# An antibody against ribosomal protein bS16

An arginine on one helix, with a lysine a turn away, marks the binding site on small ribosomal subunit protein bS16 from Oleidesulfovibrio alaskensis. The binder is an antibody Fv, whose heavy chain (HC) and light chain (LC) are each numbered sequentially. All structures and binding effects described here are computed, not measured.

Target sequence: MAVKLRLTRMGNKKRAFYRIIAINSEARREGRPLDYIGYYNPMVDPAEVKIDTEKVQKWLERGAEPTDTVRALLKKNAQ

Starting design: VH: QVQLLESGAELARPGASVKLSCKASGYTFTKFPMQWVRQRPGQGLEWIGAINPKDGDTRYSQKFKGKATLTADTSSSTASMQLSSLASEDSAVYYCARMNVIVSYWGQGTSVTVSS VL: DIQMTQSPSSLSASLGGKVTITCKANQDINDKLAWYQHKPGKGPRLLIYYAAVRMSGISSRFSGSGSGRDYSFSISNLEPEDAATYYCLQGYTSSLTFGGGTKLEIK

Co-folded model of the target and the binder:
């Protein structure tokens, strides 16, 4: 099972808001995220980020791979 | 609670072989690779290799190919390392560990002393 | 095997001070790097995972940063218990590599 940690776009077409999710990247069917890890709101300054670092560590231990964007968010917000 | 219990100290002569064991408990043994690490006196940590207990797949540091042989017995949740053709530079403390860049569970270490 | 160059190999610093340790990989390791503390008589302790994320219960005095091939680890407001040997560990592939270690003494 190939699991990714990635952003999924929420909100409308004019206002970006993202949830950070764990998802099976090999699933080709309609499937829901395996887990919700946090969110990223770039529409405010400074951008609002909330990350559940315990869930992140749990998924990383299970072999999940973050996308470049999620990796950057983790490093900036790992406090 | 994850626990890794290593076998007792070994004293060996040059040229001999020893087999170290590491019994895992507190987690599903087949879900995670087992790592082996050594530390010679006054030296840093050296990664030896790893075994995936699910399928027996192994990886070795180039330095330890031909020196170390890793096995795992899923029925007893025990990983083992055989060290062959022992020399004085193999005298060290040897750790089993379920560790990587994300998690860290270590055995207590097994001392191996090679003397003539 | 991926090579990890850790520097310095030793350093001495005063209480309340700050130290920085670096590790350079010979290829991009995509933040798959950890920082370990090792004290005599104790098992190695994971402080920082995934280059920058502190383990639960680790003081905010410890921090990690970097990307690609170049990574740094810092300890601020040094305390006596920080005396230890510190290692980076790369895990980009299933073949792990420790840096050579940095022995930190508190004077």
């Amino acid at each position: 099972m190939a699991v990714k940690l990635r952003l999924t776009r929420m909100g409308n077409k004019k206002r970006a808001f993202y949830r950070i999710i764990a998802i099976n990247s090999e699933a080709r069917r309609e499937g829901r995220p395996l887990d919700y890890i946090g969110y990223y709101n770039p529409m405010v300054d400074p951008a609002e980020v909330k990350i559940d670092t315990e869930k992140v560590q749990k998924w990383l231990e299970r072999g999940a791979e973050p996308t470049d964007t999620v990796r950057a968010l983790l490093k900036k917000n790992a406090q | 609670q994850v626990q890794l219990l290593e076998s007792g100290a070994e004293l060996a002569r040059p040229g001999a072989s020893v087999k170290l064991s590491c019994k895992a408990s507190g987690y599903t043994f087949t879900k995670f690779p087992m790592q082996w690490v050594r530390q010679r006196p006054g030296q840093g940590l050296e990664w030896i290799g790893a075994i995936n207990p699910k399928d027996g797949d192994t990886r070795y540091s180039q330095k330890f190919k031909g020196k170390a042989t890793l096995t795992a017995d899923t029925s007893s949740s025990t990983a083992s390392m055989q060290l062959s053709s022992l020399a004085s530079e193999d005298s060290a403390v040897y750790y089993c560990a379920r560790m990587n860049v994300i998690v860290s569970y270590w055995g207590q270490g097994t001392s191996v002393t090679v003397s003539s | 095997d991926i090579q990890m160059t850790q520097s310095p190999s030793s350093l001495s610093a005063s209480l309340g001070g700050k130290v920085t340790i670096t590790c350079k990989a010979n290829q991009d390791i995509n933040d798959k790097l950890a920082w370990y503390q090792h004290k005599p008589g104790k098992g190695p302790r994971l402080l920082i995972y995934y280059a920058a994320v502190r383990m639960s219960g680790i003081s905010s005095r410890f921090s990690g940063s970097g990307s690609g091939r170049d990574y740094s680890f810092s300890i601020s407001n040094l305390e006596p218990e920080d005396a230890a040997t510190y290692y980076c560990l790369q895990g980009y592939t299933s073949s792990l590599t420790f840096g050579g270690g940095t022995k930190l003494e508190i004077k």

The arginine is target R71 and the lysine is K75, and LC D31 initially forms salt bridges with both. Another target helix presents Q57, L60 and E61 to HC CDR3 and the region around LC CDR2. Each candidate is made from the current lead, the best design so far, and compared with it.

## 1. LC Y49H

Adding LC Y49H to the binder should make binding weaker. The framework tyrosine packs against target Q57, whereas the histidine variant yields no reliable pose. The smaller, more polar ring may fill this space less well, but no contacts are available to confirm that. Tyrosine stays.

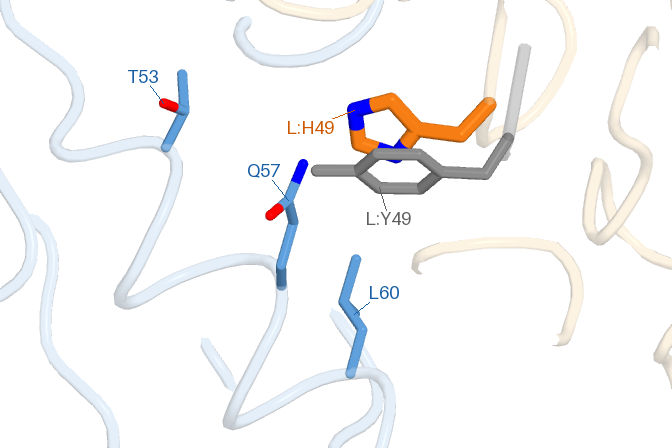
LC Y49H is shown near target T53, Q57 and L60, with the old side chain gray, the new one orange and target residues blue. Throughout, dashed lines are the polar contacts of just the one model drawn; the discussion ignores those that don't recur across predictions.

## 2. LC S56L

Per the model, LC S56L probably boosts affinity greatly. Serine at this CDR2 position has no stable contact, while leucine lies against target E54 and hydrogen-bonds to Q57 through its backbone.

The pose also shifts. HC K31 gains a hydrogen bond to the backbone of target R62, and HC F32 moves from E61 to R62 and G63. The salt bridge from HC R98 to E61 and the backbone hydrogen bond from HC I102 to Q57 disappear. The benefit may reflect both the added nonpolar surface and the new seating. This candidate becomes the current lead.

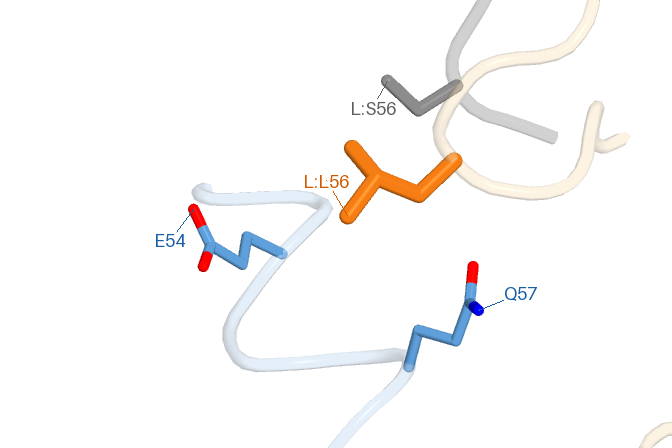
LC S56L is shown with target E54 and Q57.

## 3. HC K31D

For the HC K31D variant, binding probably deteriorates sharply. The CDR1 lysine donates a hydrogen bond to the target R62 backbone, which the short, acidic aspartate cannot do. HC F32 slips back to E61, and HC R98 trades a hydrogen bond to the E61 backbone for its earlier salt bridge. Lysine, which seems to help hold the shifted pose, is retained.

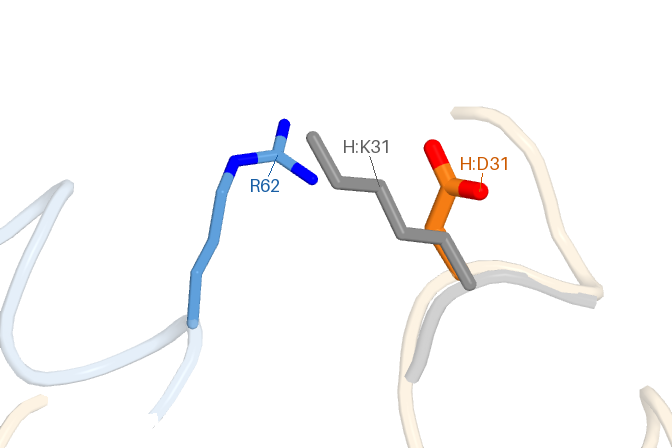
HC K31D is shown with target R62, the old binder laid onto the new pose.

## 4. LC D31G

Adding LC D31G should make binding much weaker. The CDR1 aspartate pairs with target R71 and K75 and also rests against K75, whereas glycine only grazes R71. Losing a carboxylate between two positive charges is the likely cost, and the swap is dropped.

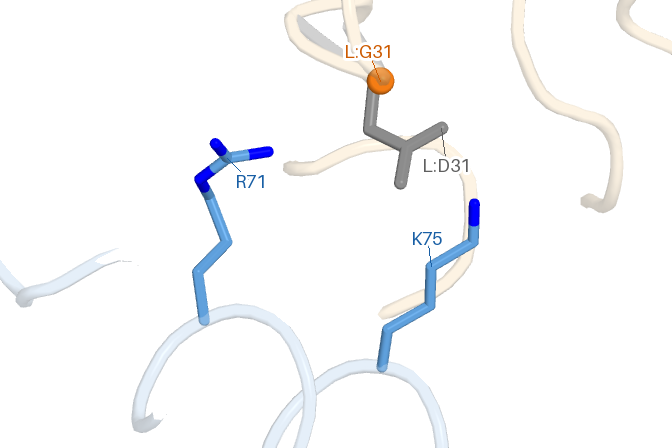
LC D31G is shown with target R71 and K75.

## 5. HC R98D

The model suggests that HC R98D lowers affinity substantially. The CDR3 arginine reaches the backbone of target E61 with a hydrogen bond, while aspartate makes no lasting contact. Its short reach and its negative charge in the vicinity of a glutamate may both count against it. Arginine stays.

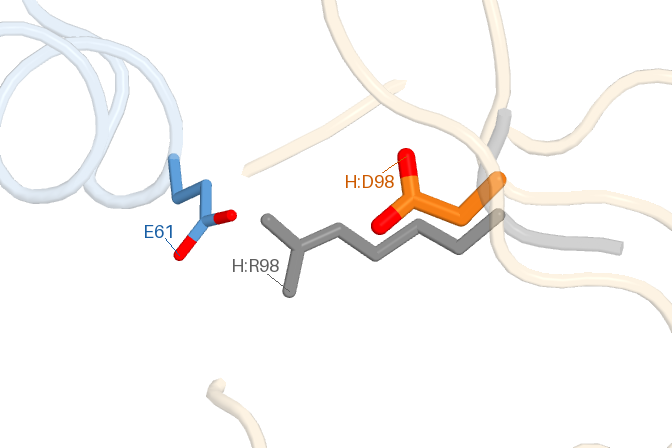
HC R98D is shown with target E61.

## 6. LC M55H

With LC M55H, binding probably deteriorates. Methionine in CDR2 packs against target Q57, and histidine keeps that contact while adding a hydrogen bond. Elsewhere, LC K32 and A52 stop packing against target R71 and K75, respectively. The rigid, polar ring may fit less comfortably than flexible methionine, which is kept.

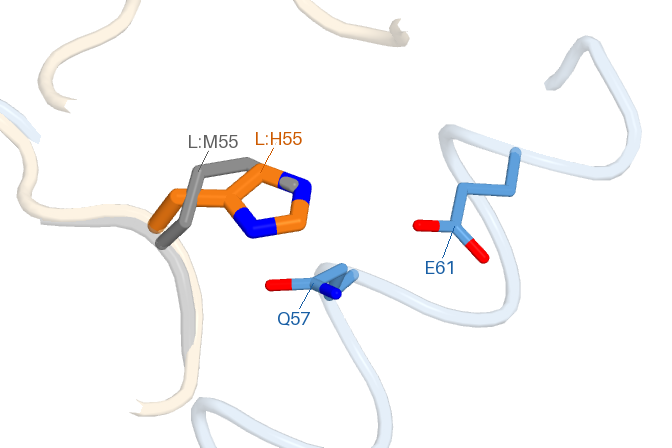
LC M55H is shown with target Q57 and E61.

## 7. LC L56V

Adding LC L56V should make binding tighter. Valine preserves leucine's contact with target E54 and its backbone hydrogen bond to Q57, and it also packs against Q57. The compact branched side chain apparently nestles better between these two residues. The valine variant becomes the current lead.

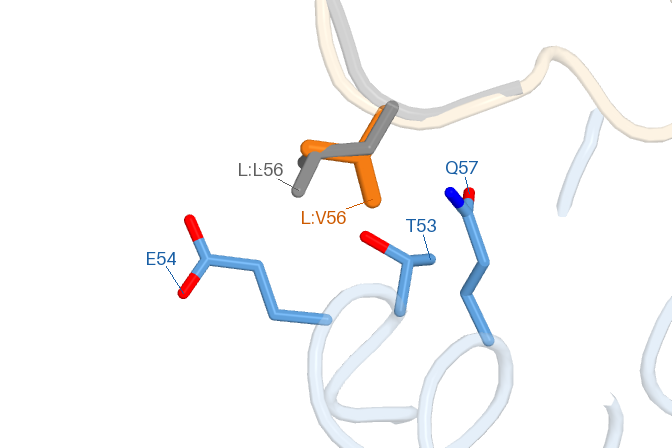
LC L56V is shown with target T53, E54 and Q57.

## 8. LC Y49V

Per the model, LC Y49V probably causes a large fall in affinity. In the current lead the tyrosine lies against target L60, but with valine the complex cannot be placed with confidence. Taken with the histidine result, this suggests a need for a large aromatic ring, though the structural cause remains uncertain. Tyrosine stays.

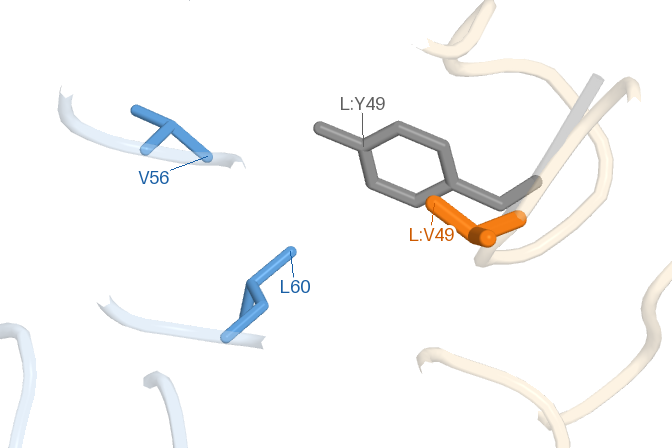
LC Y49V is shown with target V56 and L60.

## 9. HC Y105H

For the HC Y105H variant, binding probably persists about unchanged. The CDR3 tyrosine only brushes target E61, while histidine packs against it and forms a hydrogen bond. The contacts do not explain why this brings no gain, and the swap is not adopted.

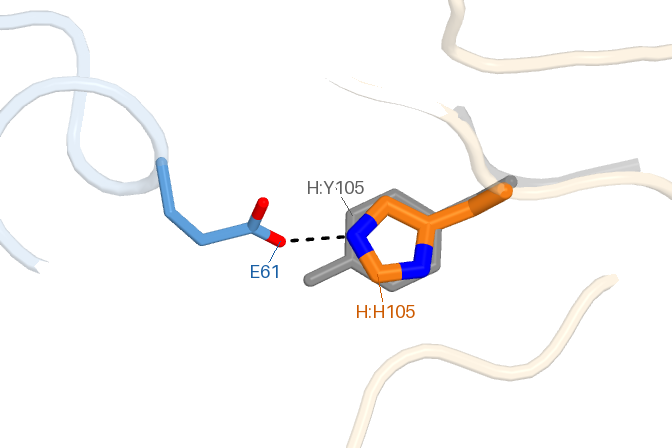
HC Y105H is shown with target E61.

## 10. LC M55Q

Adding LC M55Q should make binding far weaker. Glutamine replaces methionine's packing against target Q57 with a hydrogen bond. The HC also returns toward its starting contacts around target E61, with HC K31 and F32 releasing R62. Both polar replacements hydrogen-bond to Q57 and both fare worse, so nonpolar contact seems to matter more here. Methionine remains.

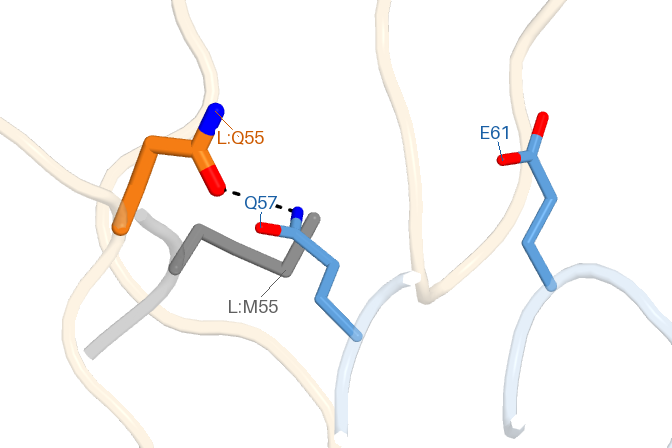
LC M55Q is shown with target Q57 and E61.

## 11. LC V56N

The model points to much lower affinity for LC V56N. Asparagine hydrogen-bonds to target E54 but gives up valine's packing against E54 and Q57, along with the backbone bond to Q57. Again the HC lets go of R62. Since serine and asparagine both accompany the earlier HC arrangement, a nonpolar residue here appears to support the shifted pose. Valine stays.

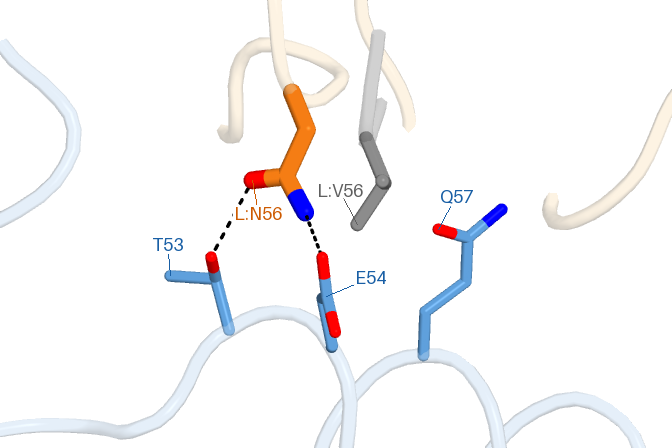
LC V56N is shown with target T53, E54 and Q57.

## 12. LC Y50E

For the LC Y50E variant, binding probably deteriorates markedly. The CDR2 tyrosine covers target P66 and R71, whereas glutamate offers only a salt bridge to R71. LC R54 picks up a contact with target Q79, but these gains apparently cannot replace a broad ring against proline and arginine. The swap is dropped.

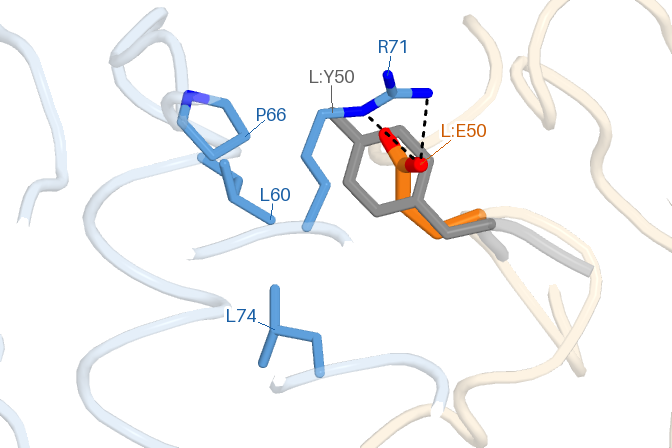
LC Y50E is shown with target L60, P66, R71 and L74.

## 13. HC K31D with LC V56 in place

Adding HC K31D to the valine-bearing lead should make binding much weaker. As before, aspartate loses lysine's hydrogen bond to the target R62 backbone, HC F32 leaves R62, and HC R98 reverts to a salt bridge with E61. The same result in two backgrounds strengthens the case for keeping lysine.

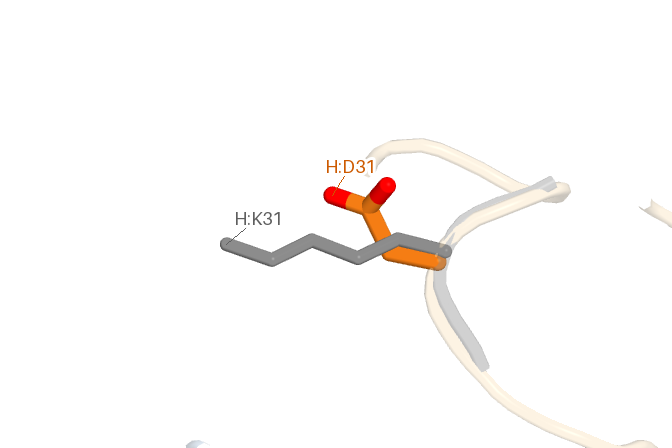
HC K31D is shown with the old binder laid onto the new pose and no target residue near enough to draw.

## 14. LC N30D

Per the model, LC N30D probably boosts affinity. The CDR1 asparagine has a backbone hydrogen bond to target R71, and aspartate keeps it while adding a salt bridge. That attraction seems to outweigh the nearby negative charge of target D68 and the loss of LC K32's packing against R71. Unlike LC Y50E, this swap adds charge without sacrificing a ring. It becomes the current lead.

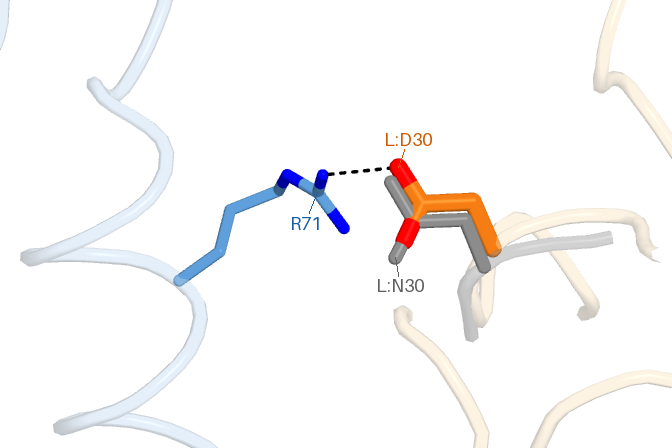
LC N30D is shown with target R71.

## 15. HC I102P

With HC I102P, binding probably stays about the same. Isoleucine in CDR3 packs against target L60, and proline touches both L60 and Q57. LC Y50 gains contact with target L74, while HC R98 loses its hydrogen bond to the E61 backbone. These changes may cancel, and isoleucine is retained.

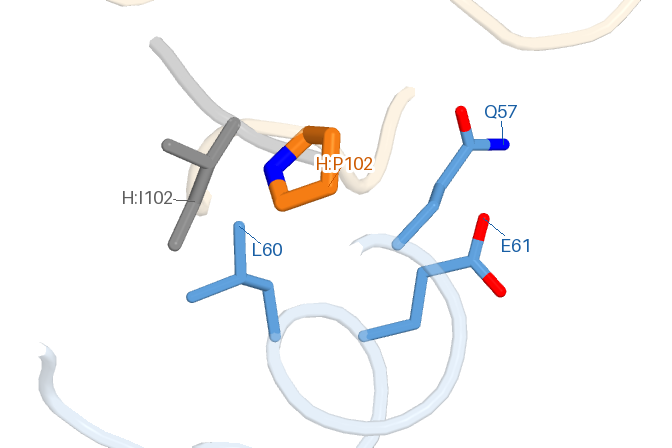
HC I102P is shown with target Q57, L60 and E61.

## What the target wants

The best design carries LC N30D/S56V. Its interface is modelled with confidence, and it is predicted to bind far better than the starting antibody.

Final design: VH: QVQLLESGAELARPGASVKLSCKASGYTFTKFPMQWVRQRPGQGLEWIGAINPKDGDTRYSQKFKGKATLTADTSSSTASMQLSSLASEDSAVYYCARMNVIVSYWGQGTSVTVSS VL: DIQMTQSPSSLSASLGGKVTITCKANQDIDDKLAWYQHKPGKGPRLLIYYAAVRMVGISSRFSGSGSGRDYSFSISNLEPEDAATYYCLQGYTSSLTFGGGTKLEIK

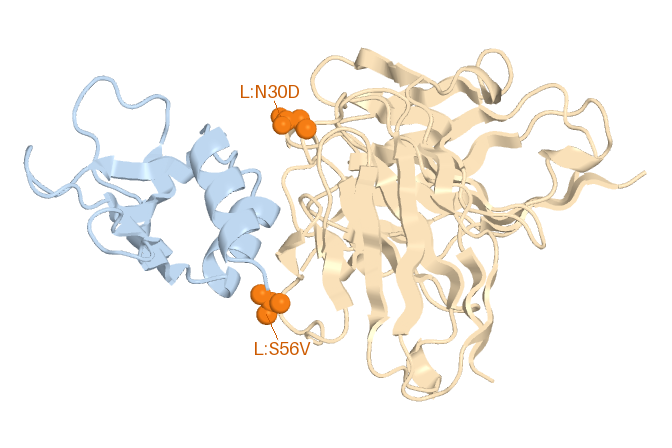
The final complex is shown with the target pale blue, the binder pale orange and side chains that differ from the start as orange spheres.

Around target E54 and Q57, the predictions favor nonpolar packing, with compact valine at LC 56 and methionine at LC 55. Against target L60 and P66 they favor tyrosines at LC 49 and 50, while target R71 and K75 are best met by aspartates at LC 30 and 31. Long, basic side chains at HC 31 and 98 are preferred for reaching the backbone of target R62 and E61. HC 102 tolerates proline, and HC 105 tolerates histidine.

The predictions argue against aspartate at HC 31 or 98, shrinking either LC tyrosine, removing the charge at LC 31, and polar residues at LC 55 or 56. On this surface, a new hydrogen bond or salt bridge is not expected to repay the loss of well-placed nonpolar packing.